The binder covers a surface of helices and adjoining loops on its target, a BTB domain-containing protein from Suillus subaureus. It is a 65-residue minibinder that meets this surface with its first and third helices. All structures and outcomes here come from computation, not experiment.

Target sequence: MSKATRHSVYYFHTSSHILQQVENILYKLCSLILSSASNVFHDMFAATQNSGQMELDSMSDDKPIHLKGISQDAFELFLELTFGRMHAGSYTLNELTKFLHFCNMYQCCYA

Starting binder: SGIRRLKRMIRVVHRAIREIFGADDPRALRFRRLYRPFMRARTPRDVMRRARDLERLAEELERAQ

Folding the sequences together gives this model.
């Protein structure tokens, strides 16, 4: 089994941040930022908090929250726009389509 | 909030579509025709419905290439 690789930018070394895995890439991000941008993340992280603090499944590289049905490209574009970082290069139609799919799947109009 | 954030993100998508095809290209004009009612939508239900329309059109445009 191959281990997932930490993202070089979107892996913040803050102990309270939540680990997510998309494809084979690990992200470590502030849950409040994600939940404010997406109703699905909001509900997901609320459920994790309600399960208690005895074992936080999303706090180690070995137990990330797996985000299914989306591509790394779409998730990274979502992060770039959420953090106010504009992509310097041009976008492809494929990337934009995957991003629109992500927005619909994760209900990015409410948190 | 979420609606305003999503509209900001979709504005970037619209600009990128115009850059890919050219603003006067029929494909970009089709996207703009759905983009305008999306930007006018004010409820979560309407916003997400219009966002699905944009996704479906983008998928169609991708398949046609």

Each mutant is made from the best design so far and compared with it. Substitutions always refer to the binder.

## Position 51

What's the effect of A51M on binding to the target? Positive, by prediction, so it is carried forward. The alanine in helix 3 only grazes target N104, whereas methionine reaches L100 and C103 and forms a backbone hydrogen bond to N104. Its longer nonpolar side chain probably fills space that alanine leaves empty.

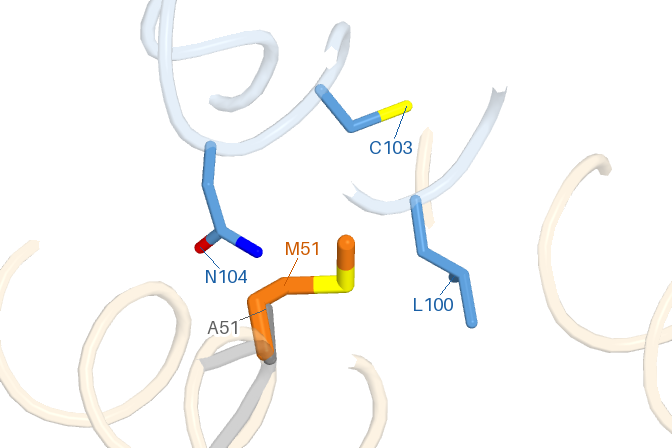
A51M beside target L100, C103 and N104, with the old side chain gray, the new one orange and the target's residues blue. Only one of the repeated predictions is pictured each time, with dashes for its possible hydrogen bonds; some don't hold up in repeat predictions, and the text doesn't count them.

## Positions 10, 20 and 59

Does the I10Q, I20S, E59T mutant represent an improvement? No, it is a large predicted regression, with no reliable placement on the target. Beforehand, binder I10 brushes target F99 and L100, I20 rests against T92 and L93, and E59 meets T97. Making two nonpolar helix 1 residues polar may be costly, but the three effects cannot be separated.

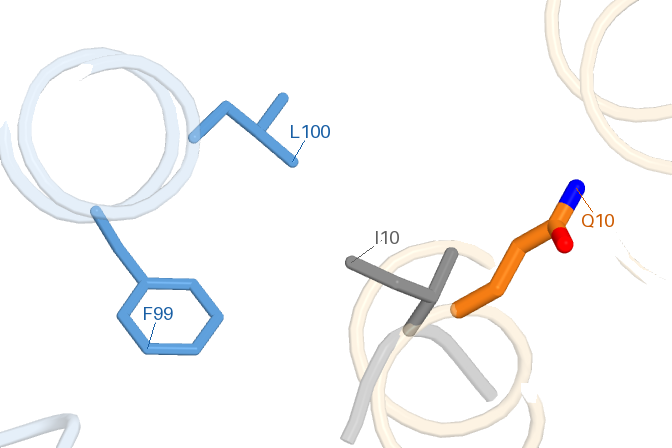
I10Q near target F99 and L100, with the mutant laid onto the earlier design's pose.

## Positions 51, 55 and 59

Would M51A, E55S and E59L together hurt the binder's grip? Yes, the predicted grip is far weaker and the pose uncertain. Alanine undoes the earlier gain, while serine is probably too short to replace binder E55's hydrogen bonds to target H101 and N104.

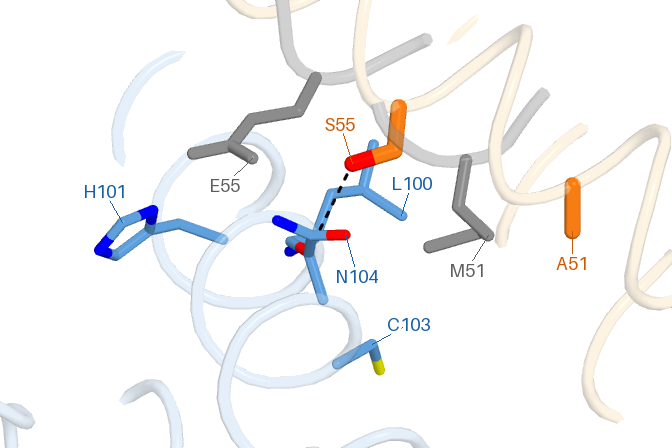
E55S and M51A beside target L100, H101, C103 and N104.

## Position 6

What does L6E do to binding? The predicted effect is negative. This helix 1 leucine lies against target C103, C108 and C109. Glutamate hydrogen-bonds to the backbone of C109 and Y110 but loses C103, and binder M51 leaves target L100. The new bonds apparently do not repay putting a charge among these cysteines.

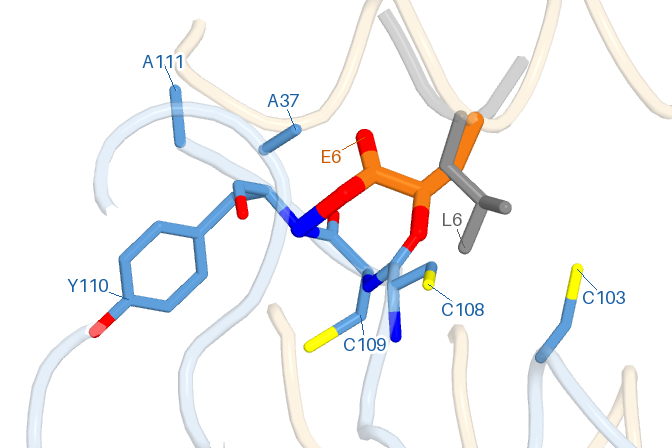
L6E with target C103, C108, C109 and Y110.

## Positions 20, 54 and 55

Is the I20E, L54Q, E55Q mutant an improvement? No, it is predicted to be far worse and finds no convincing pose. It puts a charge where binder I20 meets target T92 and L93, makes position 54 polar near L100, and neutralizes the partner of H101 and N104. Any of these could contribute.

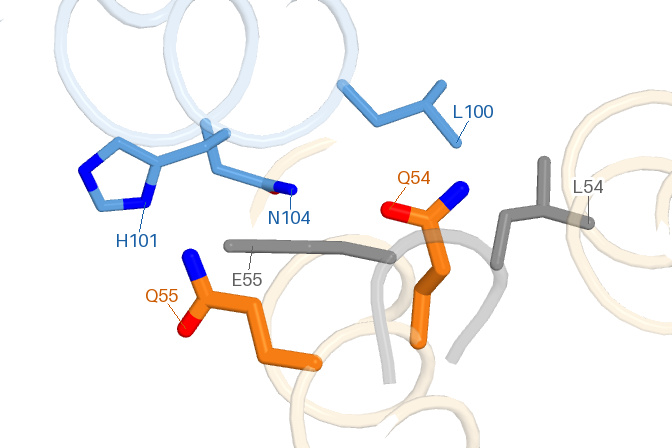
E55Q and L54Q near target L100, H101 and N104, with the mutant laid onto the earlier design's pose.

## Positions 48, 55 and 65

Would M48L, E55I and Q65V hurt the grip? Yes, they are expected to weaken it. Leucine 48 keeps target C109 but loses N104 and Q107, and valine 65 hardly reaches L93. Isoleucine 55 touches H101 and N104 without glutamate's hydrogen bonds, a loss that a new bond from binder E59 to H101 may not offset.

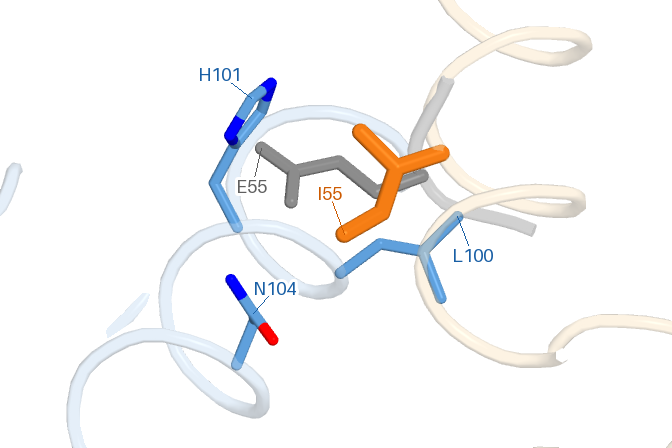
E55I beside target L100, H101 and N104.

## Positions 3, 6, 16 and 61

What's the effect of I3M, L6F, A16L and L61F? Strongly negative in the prediction, which cannot place the binder with confidence. Binder A16 already sits against target Y91 and L96, so leucine may crowd that spot. With several side chains growing at once, the cause stays open.

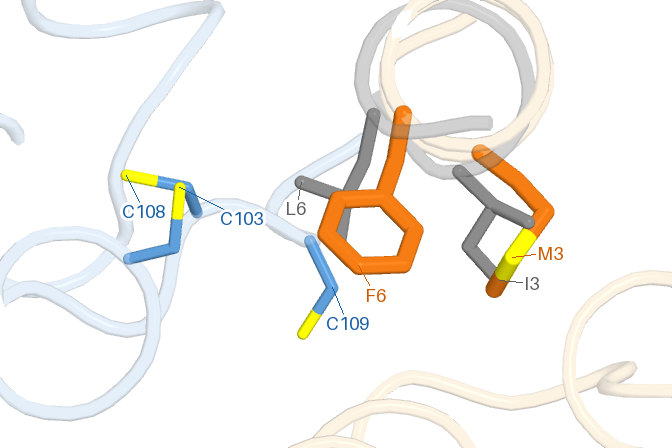
L6F and I3M near target C103, C108 and C109, with the mutant laid onto the earlier design's pose.

## Positions 6, 10 and 51

Does the L6F, I10M, M51F mutant improve binding? Yes, it is a predicted improvement, and all three are carried forward. Phenylalanine 6 keeps leucine's contacts with the target cysteines, methionine 10 turns a glancing touch on L100 into a fuller one, and phenylalanine 51 lies against L100, C103 and N104. Better nonpolar filling is a plausible shared cause. L6F also appears in the previous mutant, so its own effect is unknown.

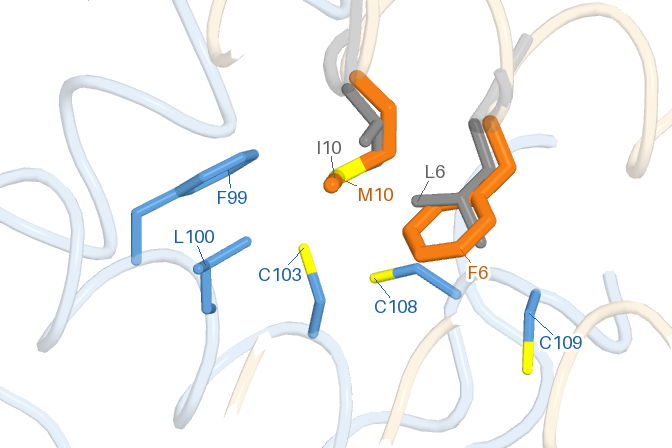
L6F and I10M with target F99, L100, C103, C108 and C109.

## Positions 13, 21 and 51

Would V13I, F21L and F51M hurt the grip? Yes, a much weaker grip is predicted. Isoleucine 13 adds target L96, leucine 21 loses a faint touch on L93, and methionine 51 keeps the same partners. Binder F6 moves from target C108 and C109 toward L81. These shifts do not readily explain so large a drop.

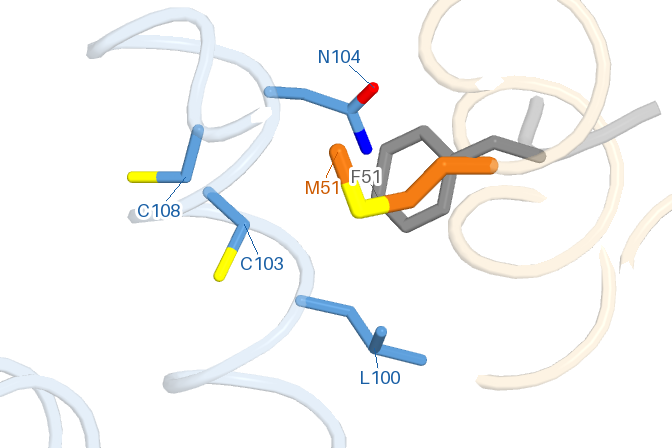
F51M beside target L100, C103, N104 and C108.

## Positions 3, 48, 51 and 55

How do I3D, M48I, F51M and E55Y affect binding? Positively, by prediction, and this becomes the best design so far. Tyrosine 55 spans target L100, H101 and N104, where glutamate had ceased to lie against H101. Isoleucine 48 trades Y110 for Q107, methionine 51 keeps its partners, and aspartate 3 stays peripheral.

Binder R5 also gains hydrogen bonds to the backbone of target L81 and T82. Both these bonds and F51M occur in the previous mutant, so neither guarantees a gain.

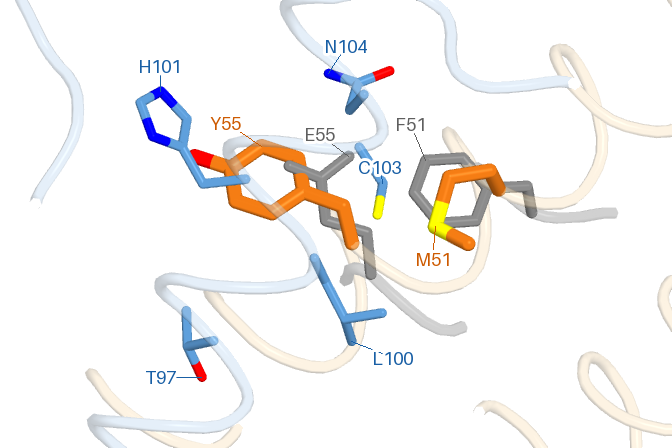
E55Y and F51M with target L100, H101, C103 and N104.

## Positions 16, 48 and 62

Is the A16M, I48H, E62T mutant an improvement? No, it is a large computed regression. Methionine 16 moves from target Y91 to T92 and L93, and histidine 48 loses C109. Threonine 62 keeps L93 but gives up T97 and the hydrogen bond to N94, probably for lack of glutamate's reach.

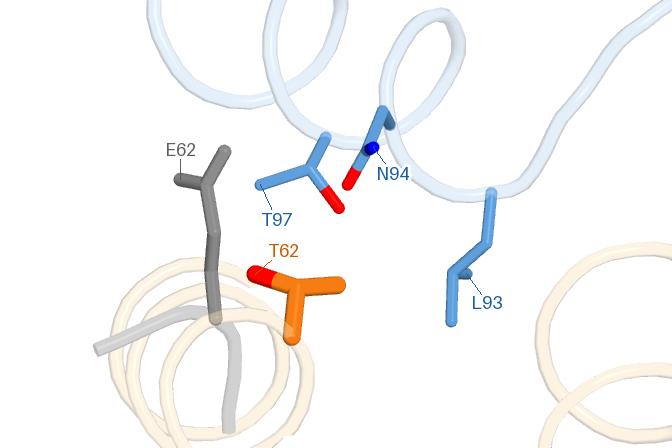
E62T beside target L93, N94 and T97.

## Position 55

Would Y55L hurt the grip? Yes, it is expected to weaken it greatly. Leucine touches the same target residues, L100, H101 and N104, so the contacts alone do not explain the drop. Tyrosine's broad ring and polar tip may suit this partly polar patch better than a purely aliphatic side chain.

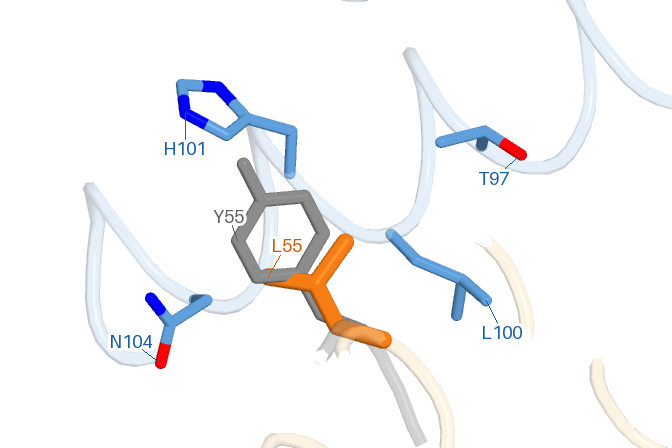
Y55L beside target T97, L100, H101 and N104.

## Positions 2, 6, 55 and 58

What's the effect of G2W, F6I, Y55I and A58N? Strongly negative, as modelled. Tryptophan 2 gains contact along target C108 to Y110, and asparagine 58 adds L93. However, isoleucine 6 touches only C109, abandoning phenylalanine's site among L81, C103, C108 and Y110, and position 55 again loses its ring. Gains at the edge seem unable to offset these central changes.

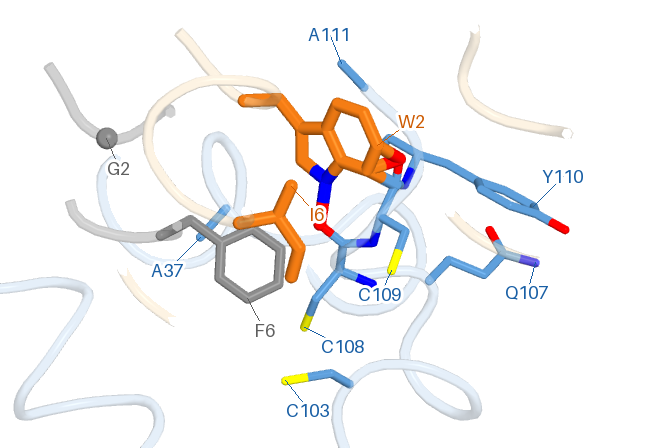
F6I and G2W with target C103, C108, C109 and Y110.

## Position 54

Does L54A improve binding? No, it is a predicted regression. Leucine only skims target L100, and alanine actually makes fuller contact there, yet binder F6 loses L81, C103 and C108. The leucine may support the arrangement of the binder's helices, and so matter indirectly.

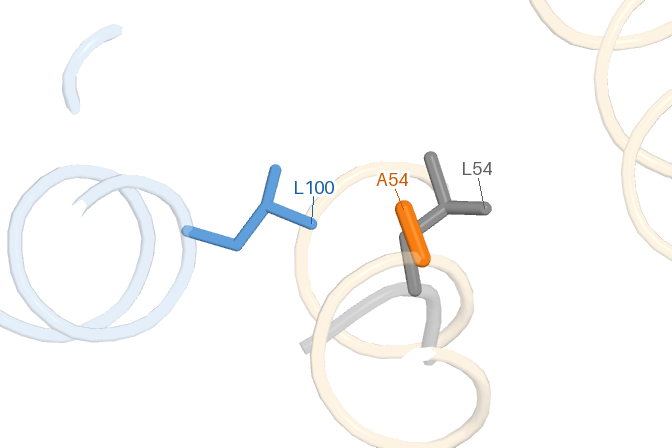
L54A beside target L100.

## Positions 3, 48 and 55

Would D3L, I48M and Y55L hurt the grip? Yes, severely, according to the prediction. Position 3 remains marginal and methionine 48 adds target N104, but leucine 55 loses it, and binder R5's hydrogen bonds disappear. Y55L alone causes a large drop, so it could well account for this one.

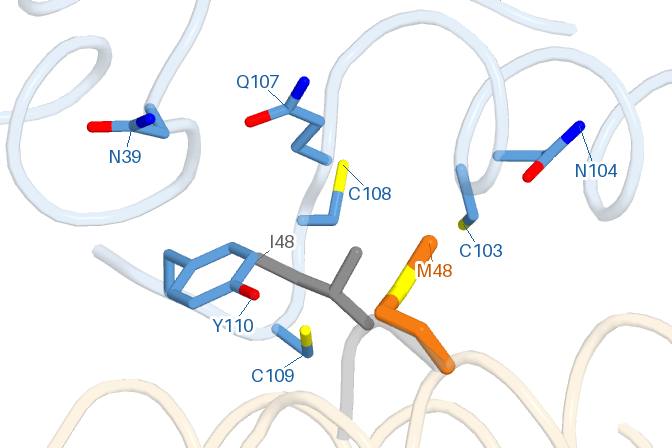
I48M with target N104, Q107, C108 and C109.

## Position 48

What does I48V do to binding? The predicted effect is neutral, and isoleucine stays. Valine keeps target Q107 and loses C109, which suggests that this particular contact is dispensable, perhaps because binder V47 also covers C109.

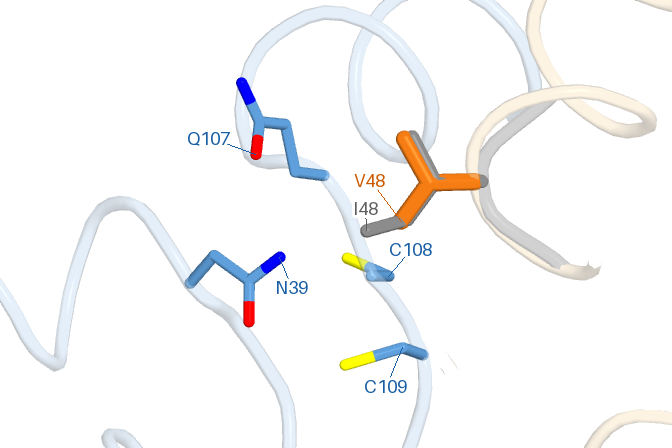
I48V beside target Q107, C108 and C109.

## Positions 2, 17, 47 and 62

Does the G2F, I17M, V47M, E62D mutant represent an improvement? No, it is computed to be far worse. Phenylalanine 2 reaches target A37, F78 and L81, methionines 17 and 47 add L93 and Y110 respectively, and aspartate 62 keeps the hydrogen bond to N94. Binder I48 loses target C109, but the contacts leave the result unexplained.

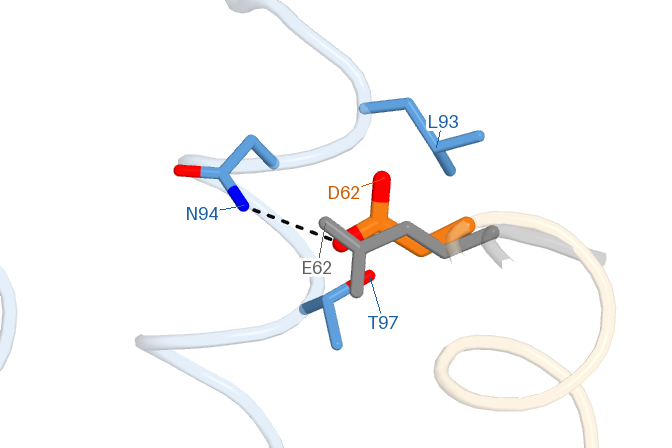
E62D beside target L93, N94 and T97.

## Positions 5, 13 and 48

Would R5I, V13M and I48Y hurt the grip? Yes, the expected loss is large. Isoleucine 5 cannot make arginine's hydrogen bonds to the target backbone at L81 and T82. Methionine 13 shifts from F99 toward L93 and L100, while tyrosine 48 leaves C109 and bonds to the backbone of N104. Lost anchoring and added bulk may both contribute.

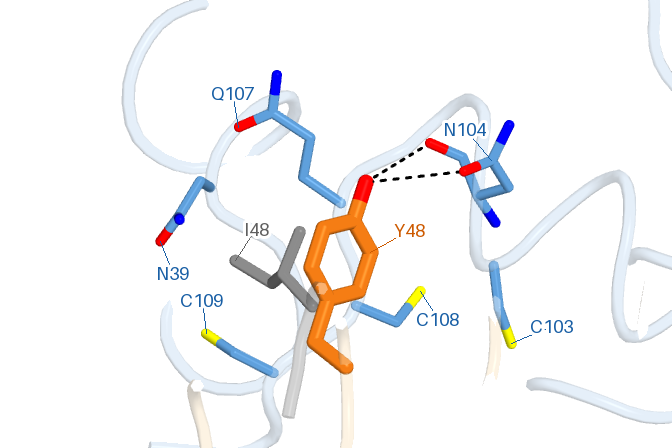
I48Y with target N104, Q107, C108 and C109.

## What this target wants

The best design overall carries I3D, L6F, I10M, M48I, A51M and E55Y. It is predicted to bind far better than the starting design, with a confidently modelled interface.

Final binder: SGDRRFKRMMRVVHRAIREIFGADDPRALRFRRLYRPFMRARTPRDVIRRMRDLYRLAEELERAQ

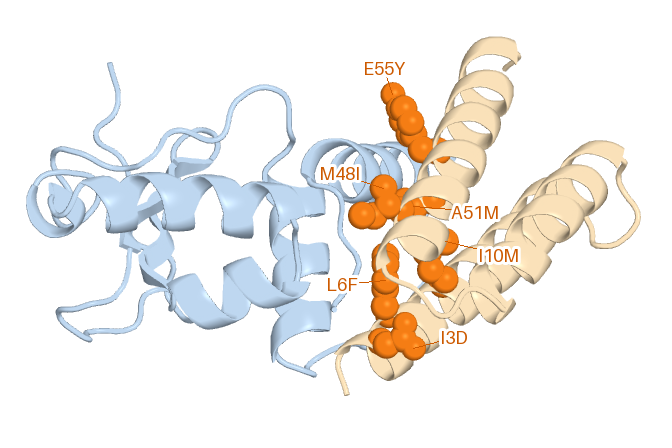
The final complex, with the target pale blue, the binder pale orange and the side chains that differ from the start as orange spheres.

The predictions favor a nonpolar face on helix 1. Binder F6 sits among target L81, C103, C108 and Y110, while M9, M10, V13, I17 and I20 cover the surface around F99, L100, L96 and L93. On helix 3, they favor methionine over alanine at 51, against target L100 and C103, and tyrosine over leucine at 55, across L100, H101 and N104. Leucine is preferred to alanine at 54, while either isoleucine or valine serves at 48.

Hydrogen bonds lie toward the ends of the interface, from binder R5 to the target backbone at L81 and T82, and from binder E62 to target N94. These seem worth keeping, though neither position is tested alone.

The predictions argue most directly against a negative charge at 6, a short side chain at 51 or 54, and leucine at 55. Combined substitutions also suggest avoiding polar residues at 20 and extra bulk at 2, 13 or 16, even where they add contacts.